A cysteine in a loop, with an aspartate beside it and a glutamate and tyrosine on the strand that follows, marks this site on DsrH, a sulfur relay protein from Piscirickettsiaceae. The binder is a nanobody of 117 residues.

Target sequence: MLFILNKNNCIARMHIENAAKGDIILLIEEAVYAAIENNQPRLASDAKVYALEPDMQARGITAKQCQCDTEYVDYNGFVELVATNNPVRSAF

Starting nanobody: QVQLVESGGGLVQSGDSLRLSCTASGRLFDFHRVGWYRQAPGKRRELVADIIYEKPPRYADSVKGRFTISRDNTKDTVYLQMNSLKPEDTAVYYCNAREFYRPREYWGKGTQVTVSS

Computed backbone of the complex, before any changes:
């Protein structure tokens, strides 16, 4: 299941921590801060975690600062994620 | 579509060295992560080593100090130098690459490494 998270809060952290193998987490807007290496929550090793690269750029976050398991998508990659992963859930 | 082709596997004796190569049919610099996994019979596939863009190489604890991963973007090739090989290193070794900016991942077909005692 694809989870789109737009905030870096307790609810977002719970989704990241409880993600199972085959789940996908997409971090957008303020949620991209969860990708930073020394930040909580720790990214789940069994789920794929993507960060929207334009939202990272807007906040001055570089790949060098991010956890090793973080993947990156541009807007076209975001559309591809949504198109290939149904159902989709948003969490706030 | 990108194809990954592994080579350099074979049968060697304990203590020997072996160098694996993985050549991409596309441009290697288009990938933010490239690496090597291995799968022994009856075991799950495990990460051996990878190179992540702008980060130091990572290694499994069981191979640290013995294996070295490197990449040559001019040849679109990733290498795994395997020194001091042990029978427990026997496995099929797979190359893996993950694209920048697209949720796409590629696997090679694998190359067999067999280490006799």
């Amino acid at each position: 299941m694809l989870f789109i998270l737009n905030k870096n809060n307790c609810i977002a952290r719970m989704h990241i921590e409880n993600a199972a193998k085959g789940d996908i987490i997409l971090l957008i807007e303020e949620a991209v801060y969860a990708a930073i290496e020394n930040n909580q929550p720790r990214l789940a090793s069994d789920a794929k975690v993507y960060a929207l690269e334009p939202d990272m750029q807007a906040r001055g976050i570089t790949a060098k600062q991010c956890q090793c398991d973080t993947e990156y998508v541009d807007y076209n990659g975001f559309v591809e994620l949504v198109a290939t992963n149904n159902p989709v859930r948003s969490a706030f | 579509q990108v194809q990954l082709v592994e080579s350099g596997g074979g049968l060697v004796q304990s203590g020997d060295s072996l160098r694996l190569s993985c050549t991409a049919s596309g441009r290697l610099f288009d990938f933010h992560r490239v690496g090597w996994y291995r799968q022994a019979p009856g075991k799950r596939r495990e990460l051996v080593a990878d190179i992540i863009y702008e980060k130091p190489p990572r290694y499994a604890d069981s191979v640290k100090g013995r294996f070295t991963i490197s990449r040559d973007n001019t040849k679109d090739t990733v290498y795994l130098q395997m020194n001091s090989l042990k029978p427990e290193d026997t496995a099929v070794y797979y190359c893996n690459a993950r694209e920048f900016y697209r949720p796409r991942e590629y696997w090679g077909k694998g190359t067999q490494v067999t280490v006799s005692s």

Nothing here is measured at the bench: every structure and every effect comes from computation. Numbering is sequential along each chain, not by an antibody scheme. Each round changes one nanobody residue in the incumbent, the best design so far.

## Round 1: Arg104

The change is arginine 104 to asparagine, in CDR3, where the arginine forms a salt bridge with target Glu80. The predicted effect is weaker binding, and the incumbent stays. The variant cannot be placed reliably on the target, but a short, neutral amide presumably cannot replace the charge pair.

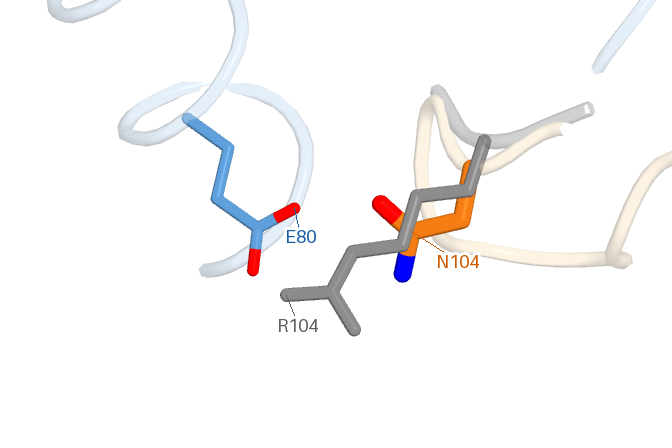
Arginine 104 to asparagine near target Glu80, with the old side chain gray, the new one orange and target residues blue. These views use one predicted model apiece and draw its polar contacts as dashes; the description keeps to bonds found in a majority of the models.

## Round 2: Tyr101

Tyrosine 101 to histidine alters a CDR3 residue that rests against target Glu53 and Asp74 and makes backbone-to-backbone hydrogen bonds with Tyr72 and Asp74. The modelled complex appears more stable, and this design becomes the incumbent.

His101 keeps those contacts and adds hydrogen bonding to Glu53, probably because the smaller, polar ring suits the carboxylate. Nearby, nanobody Phe100 now meets target Tyr72 and Pro103 meets Val73, while Arg33 loses its hydrogen bond to the target Cys68 backbone.

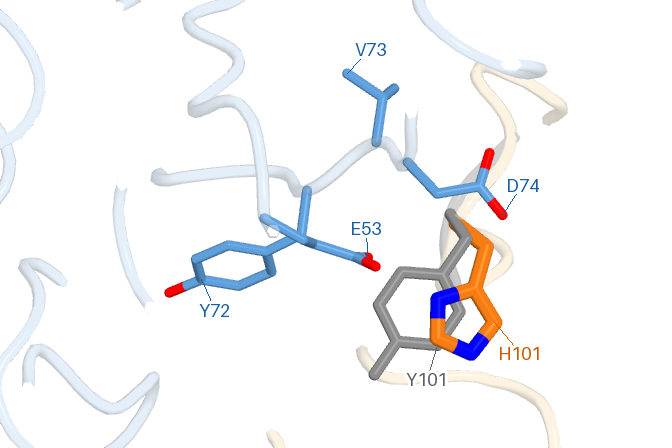
Tyrosine 101 to histidine, with target Glu53, Tyr72, Val73 and Asp74.

## Round 3: Phe100

Next is phenylalanine 100 to tryptophan, at a CDR3 position lying against target Tyr72. It is predicted to beat the incumbent on binding and is carried forward. Trp100 holds Tyr72 and also reaches target Ala63, so the larger ring plausibly covers more nonpolar surface.

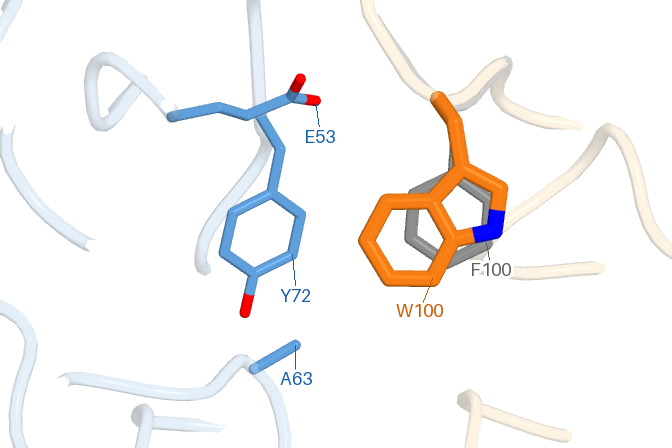
Phenylalanine 100 to tryptophan, with target Glu53, Ala63 and Tyr72.

## Round 4: Arg102

Arginine 102 to phenylalanine replaces a CDR3 side chain that, in this incumbent, only grazes target Tyr72, Val73, Asp74, Asn76, Gly77 and Glu80. Binding is expected to become much weaker, and the change is dropped. No dependable bound structure emerges, and the arginine's light contacts do not explain so large a loss.

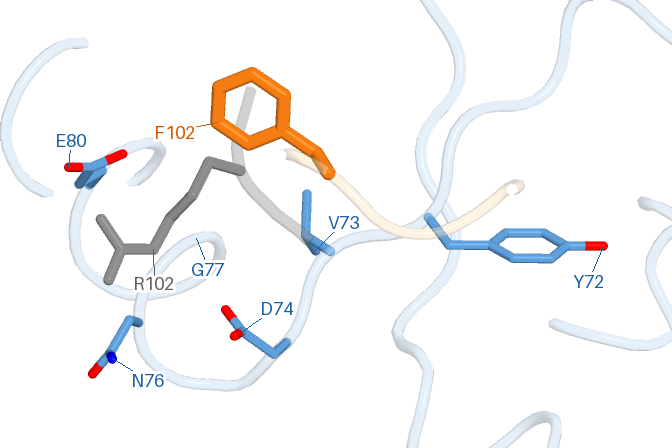
Arginine 102 to phenylalanine, with target Asp74, Asn76, Gly77 and Glu80.

## Round 5: Arg33

In CDR1, arginine 33 to lysine changes a salt-bridge partner of target Asp69. The computed complex looks about as stable as the incumbent, which stays. Lys33 keeps the bridge and adds a hydrogen bond to the target Cys68 backbone, while nanobody Arg98 settles against target Glu71. Either positive side chain seems to serve.

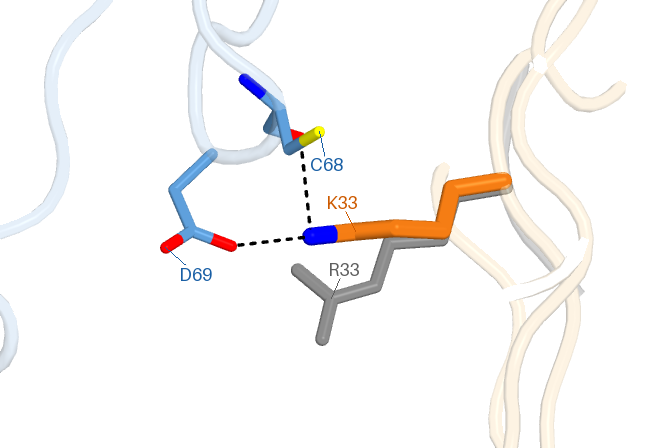
Arginine 33 to lysine, with target Cys68 and Asp69.

## Round 6: His32

Histidine 32 to methionine, also in CDR1, replaces a ring that sits against target Glu71 and Tyr72. In the prediction it loses heavily to the incumbent and is discarded. The binding geometry is too uncertain to read, though a flexible chain may be a poor substitute for a flat ring here.

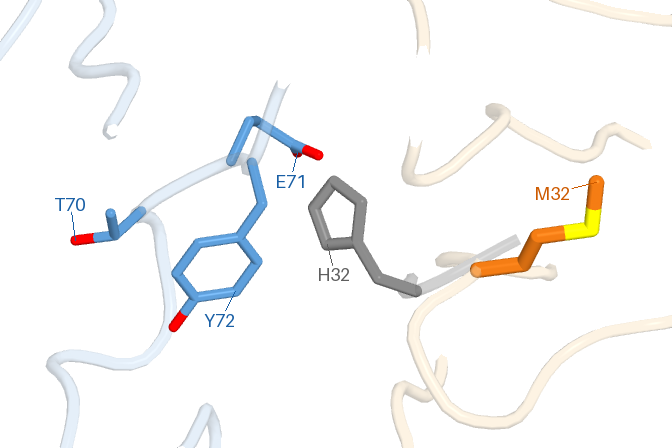
Histidine 32 to methionine, with target Thr70, Glu71 and Tyr72.

## Round 7: Ile52

Isoleucine 52 to leucine reshapes a CDR2 contact with target Cys68. Predicted binding is neither stronger nor weaker, so isoleucine remains. Leu52 also touches Cys68, and nanobody Lys55 shifts its packing from that cysteine to target Lys64. The cysteine apparently accepts either branched hydrocarbon.

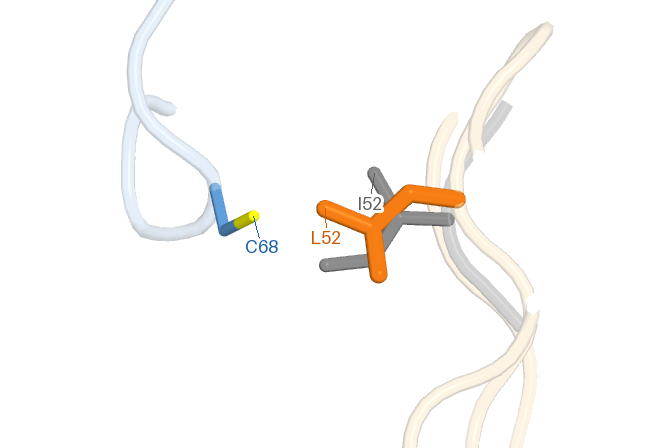
Isoleucine 52 to leucine, with target Cys68.

## Round 8: Arg102

Arginine 102 to leucine returns to the side chain that skims the target around Asp74, Asn76 and Glu80. The modelled complex appears about as stable as the incumbent, and the change is not kept. Leu102 leans on target Asn76, and the tie suggests that a charge is dispensable here.

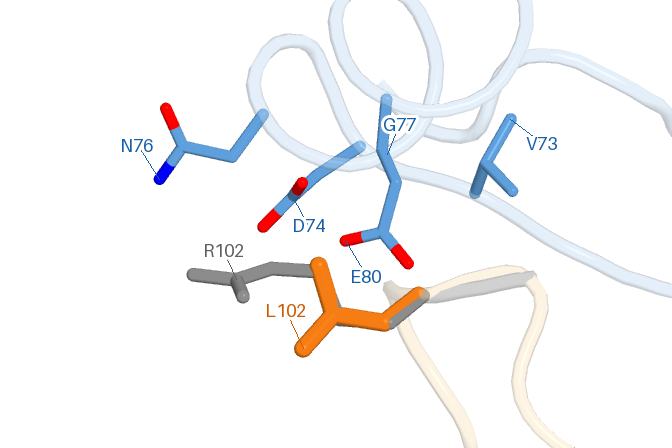
Arginine 102 to leucine, with target Val73, Asp74, Asn76, Gly77 and Glu80.

## Round 9: Arg98

Arginine 98 to histidine changes a CDR3 residue that forms a salt bridge with target Glu71. It wins on predicted binding and becomes the incumbent, joining His101 and Trp100.

His98 both hydrogen-bonds to Glu71 and packs against it, and nanobody His32 gains a hydrogen bond to the same glutamate. The compact ring may let both histidines engage the carboxylate, which seems to outweigh the lost salt bridge.

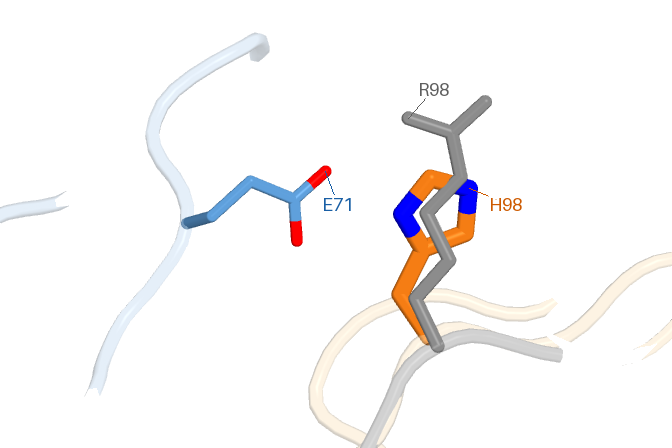
Arginine 98 to histidine, with target Glu71.

## Round 10: His101

Histidine 101 to arginine replaces the ring that hydrogen-bonds to target Glu53, packs against Glu53 and Asp74, and pairs its backbone with Tyr72 and Asp74. The expected effect is weaker binding, so histidine stays. Arg101 keeps the backbone pairing and Asp74 packing but loses Glu53 entirely. Fit probably matters more than positive charge between these acids.

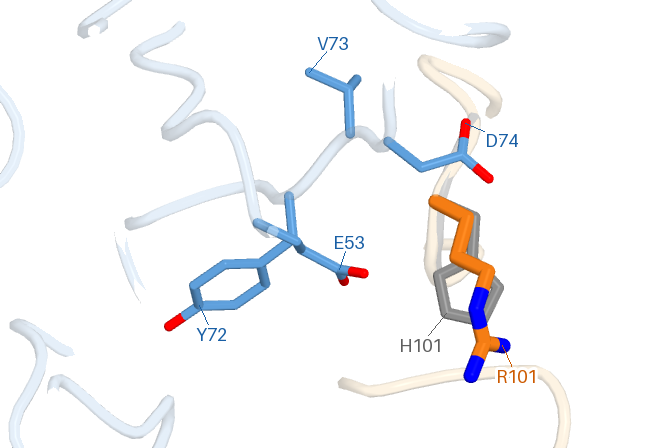
Histidine 101 to arginine, with target Glu53, Tyr72, Val73 and Asp74.

## Round 11: His32

Histidine 32 to phenylalanine alters a residue that now hydrogen-bonds to target Glu71 as well as touching Glu71 and Tyr72. The computed complex appears less stable, and the incumbent holds. Phe32 preserves the packing, but its ring cannot donate the hydrogen bond, and nanobody Arg33 loses its salt bridge with target Asp69. Either loss could contribute.

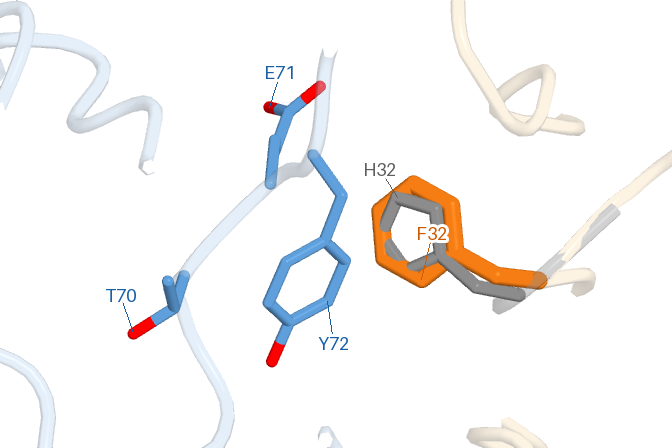
Histidine 32 to phenylalanine, with target Thr70, Glu71 and Tyr72.

## Round 12: Arg102

Arginine 102 to phenylalanine is tried with His98 in place, where the arginine touches target Asn76 and forms a salt bridge with Glu80. It roughly ties on predicted binding, and arginine is retained. Phe102 lies against target Asn76 and Gly77, perhaps offsetting the lost bridge. The contacts do not explain the contrast with round 4, so that large loss cannot be read as a general rule.

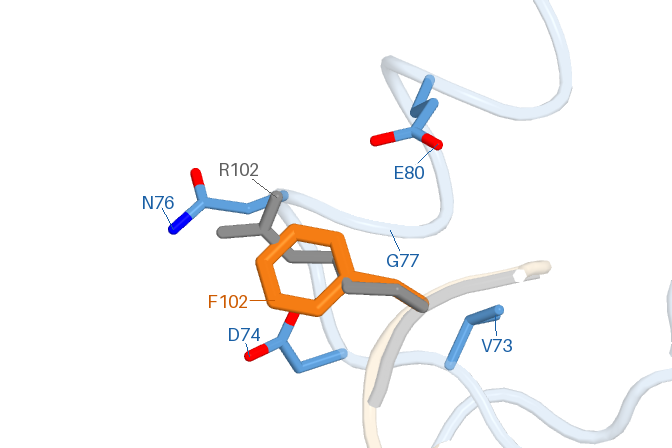
Arginine 102 to phenylalanine, with target Val73, Asp74, Asn76, Gly77 and Glu80.

## Round 13: Arg104

Arginine 104 to glutamate reverses the charge of a salt-bridge partner of target Glu80. Modelled binding gets weaker, and the change is set aside. Glu104 sits close to Glu80, where the like charges probably repel. Together with round 1, this points to a preference for positive charge.

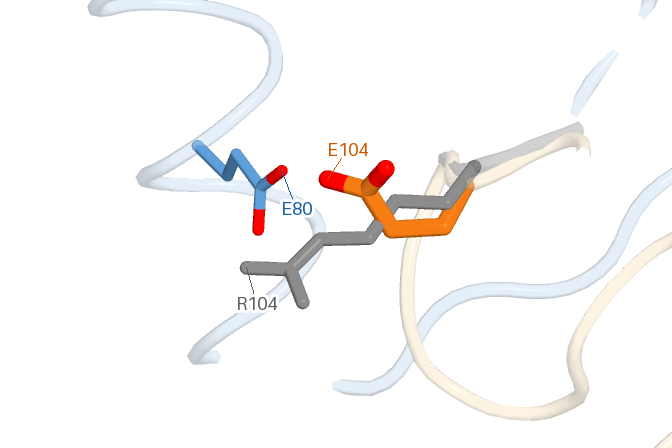
Arginine 104 to glutamate, with target Glu80.

## Round 14: Arg33

Arginine 33 to lysine is repeated on the current incumbent, where the arginine still pairs with target Asp69. The predicted complex looks about equally stable, and arginine stays. Lys33 makes the same salt bridge, again suggesting that the charge counts for more than the group carrying it.

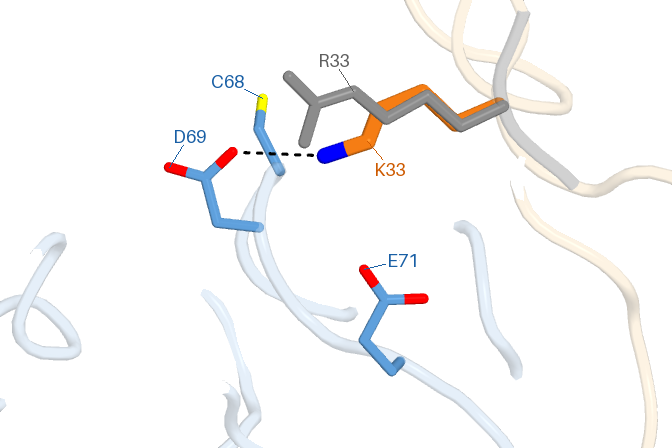
Arginine 33 to lysine, with target Cys68, Asp69 and Glu71.

## Round 15: Pro103

Proline 103 to serine changes a CDR3 residue nestled among target Tyr50, Val73, Gly77, Glu80 and Leu81. It falls far behind the incumbent on computed binding and is dropped. Ser103 keeps only Tyr50 and Leu81. A small polar side chain likely underfills this largely nonpolar patch, and the loop may also miss proline's rigidity.

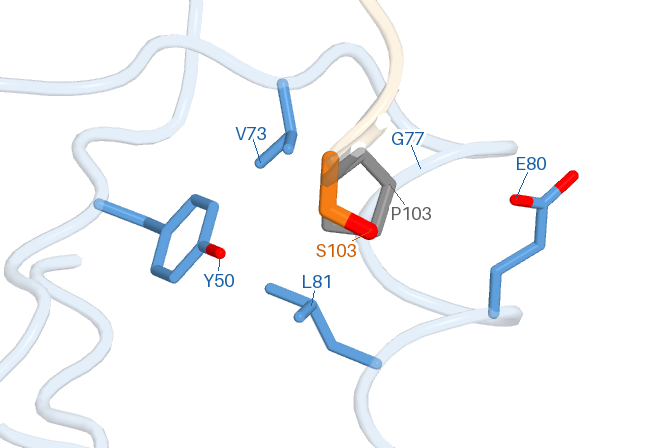
Proline 103 to serine, with target Tyr50, Val73, Gly77, Glu80 and Leu81.

## Round 16: His32

Histidine 32 to lysine replaces the ring that packs against target Glu71 and Tyr72 and hydrogen-bonds to the former. The expected effect is much weaker binding, and histidine remains. Lys32 still touches Tyr72 but leaves Glu71, bonding instead to the target backbone at Cys68 and Thr70. With methionine also faring much worse, and phenylalanine losing less, the position seems to prefer a ring, ideally a polar one.

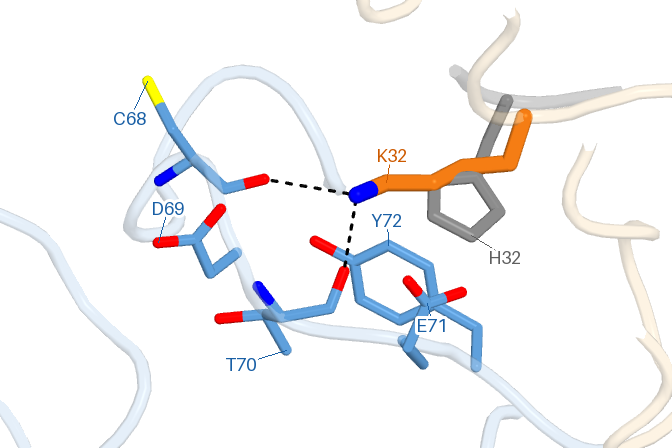
Histidine 32 to lysine, with target Cys68, Thr70, Glu71 and Tyr72.

## Round 17: His101

Histidine 101 to tyrosine restores the starting residue where histidine hydrogen-bonds to target Glu53 and contacts Tyr72 and Asp74. The modelled complex appears less stable, so the incumbent stands. Tyr101 keeps the packing and backbone pairing but lacks the hydrogen bonds to Glu53, supporting them as the source of histidine's advantage.

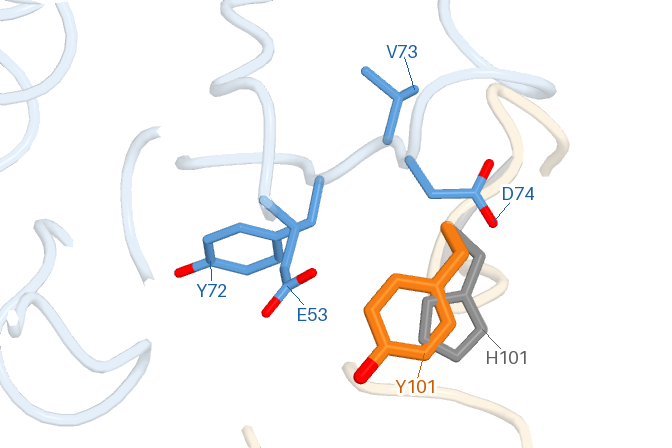
Histidine 101 to tyrosine, with target Glu53, Tyr72, Val73 and Asp74.

## The resulting design

The best design is the incumbent from round 9, carrying tyrosine 101 to histidine, phenylalanine 100 to tryptophan and arginine 98 to histidine. Its predicted binding is far better than that of the start, although the modelled interface is only moderately certain.

Final nanobody: QVQLVESGGGLVQSGDSLRLSCTASGRLFDFHRVGWYRQAPGKRRELVADIIYEKPPRYADSVKGRFTISRDNTKDTVYLQMNSLKPEDTAVYYCNAHEWHRPREYWGKGTQVTVSS

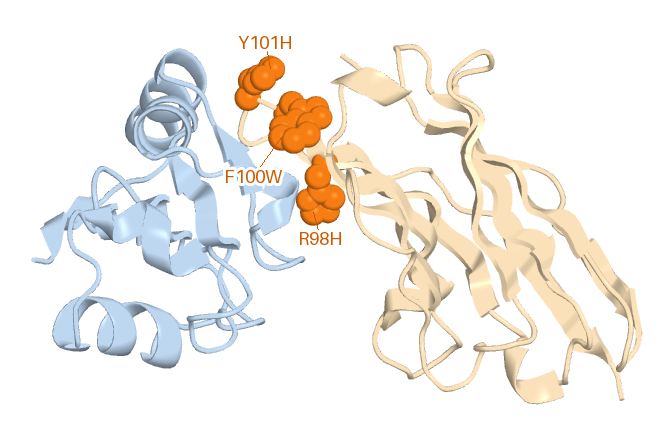
The whole final complex, with the target pale blue, the nanobody pale orange and the side chains that differ from the start as orange spheres.

## What this target wants

The predictions favor histidines at the center of this acidic site: nanobody His32 and His98 at target Glu71, and His101 at Glu53, with its backbone paired to Tyr72 and Asp74. They also favor a large aromatic at position 100, spanning target Ala63 and Tyr72, proline at 103 against the patch around Tyr50 and Leu81, and arginine at 104 facing Glu80.

Position 33 accepts arginine or lysine opposite target Asp69, and position 52 accepts isoleucine or leucine against Cys68. Position 102 tolerates leucine, while phenylalanine there gives mixed results. Nanobody Lys55, Arg58 and Glu105 form salt bridges with target Glu37, Asp69 and Lys48 respectively, but their importance is untested.

The computed results argue against flexible chains or a nonpolar ring at 32, tyrosine or arginine at 101, serine at 103, and asparagine or an acid at 104. They also caution against assuming that every target carboxylate wants a long, positive partner, since histidine does better at positions 32, 98 and 101.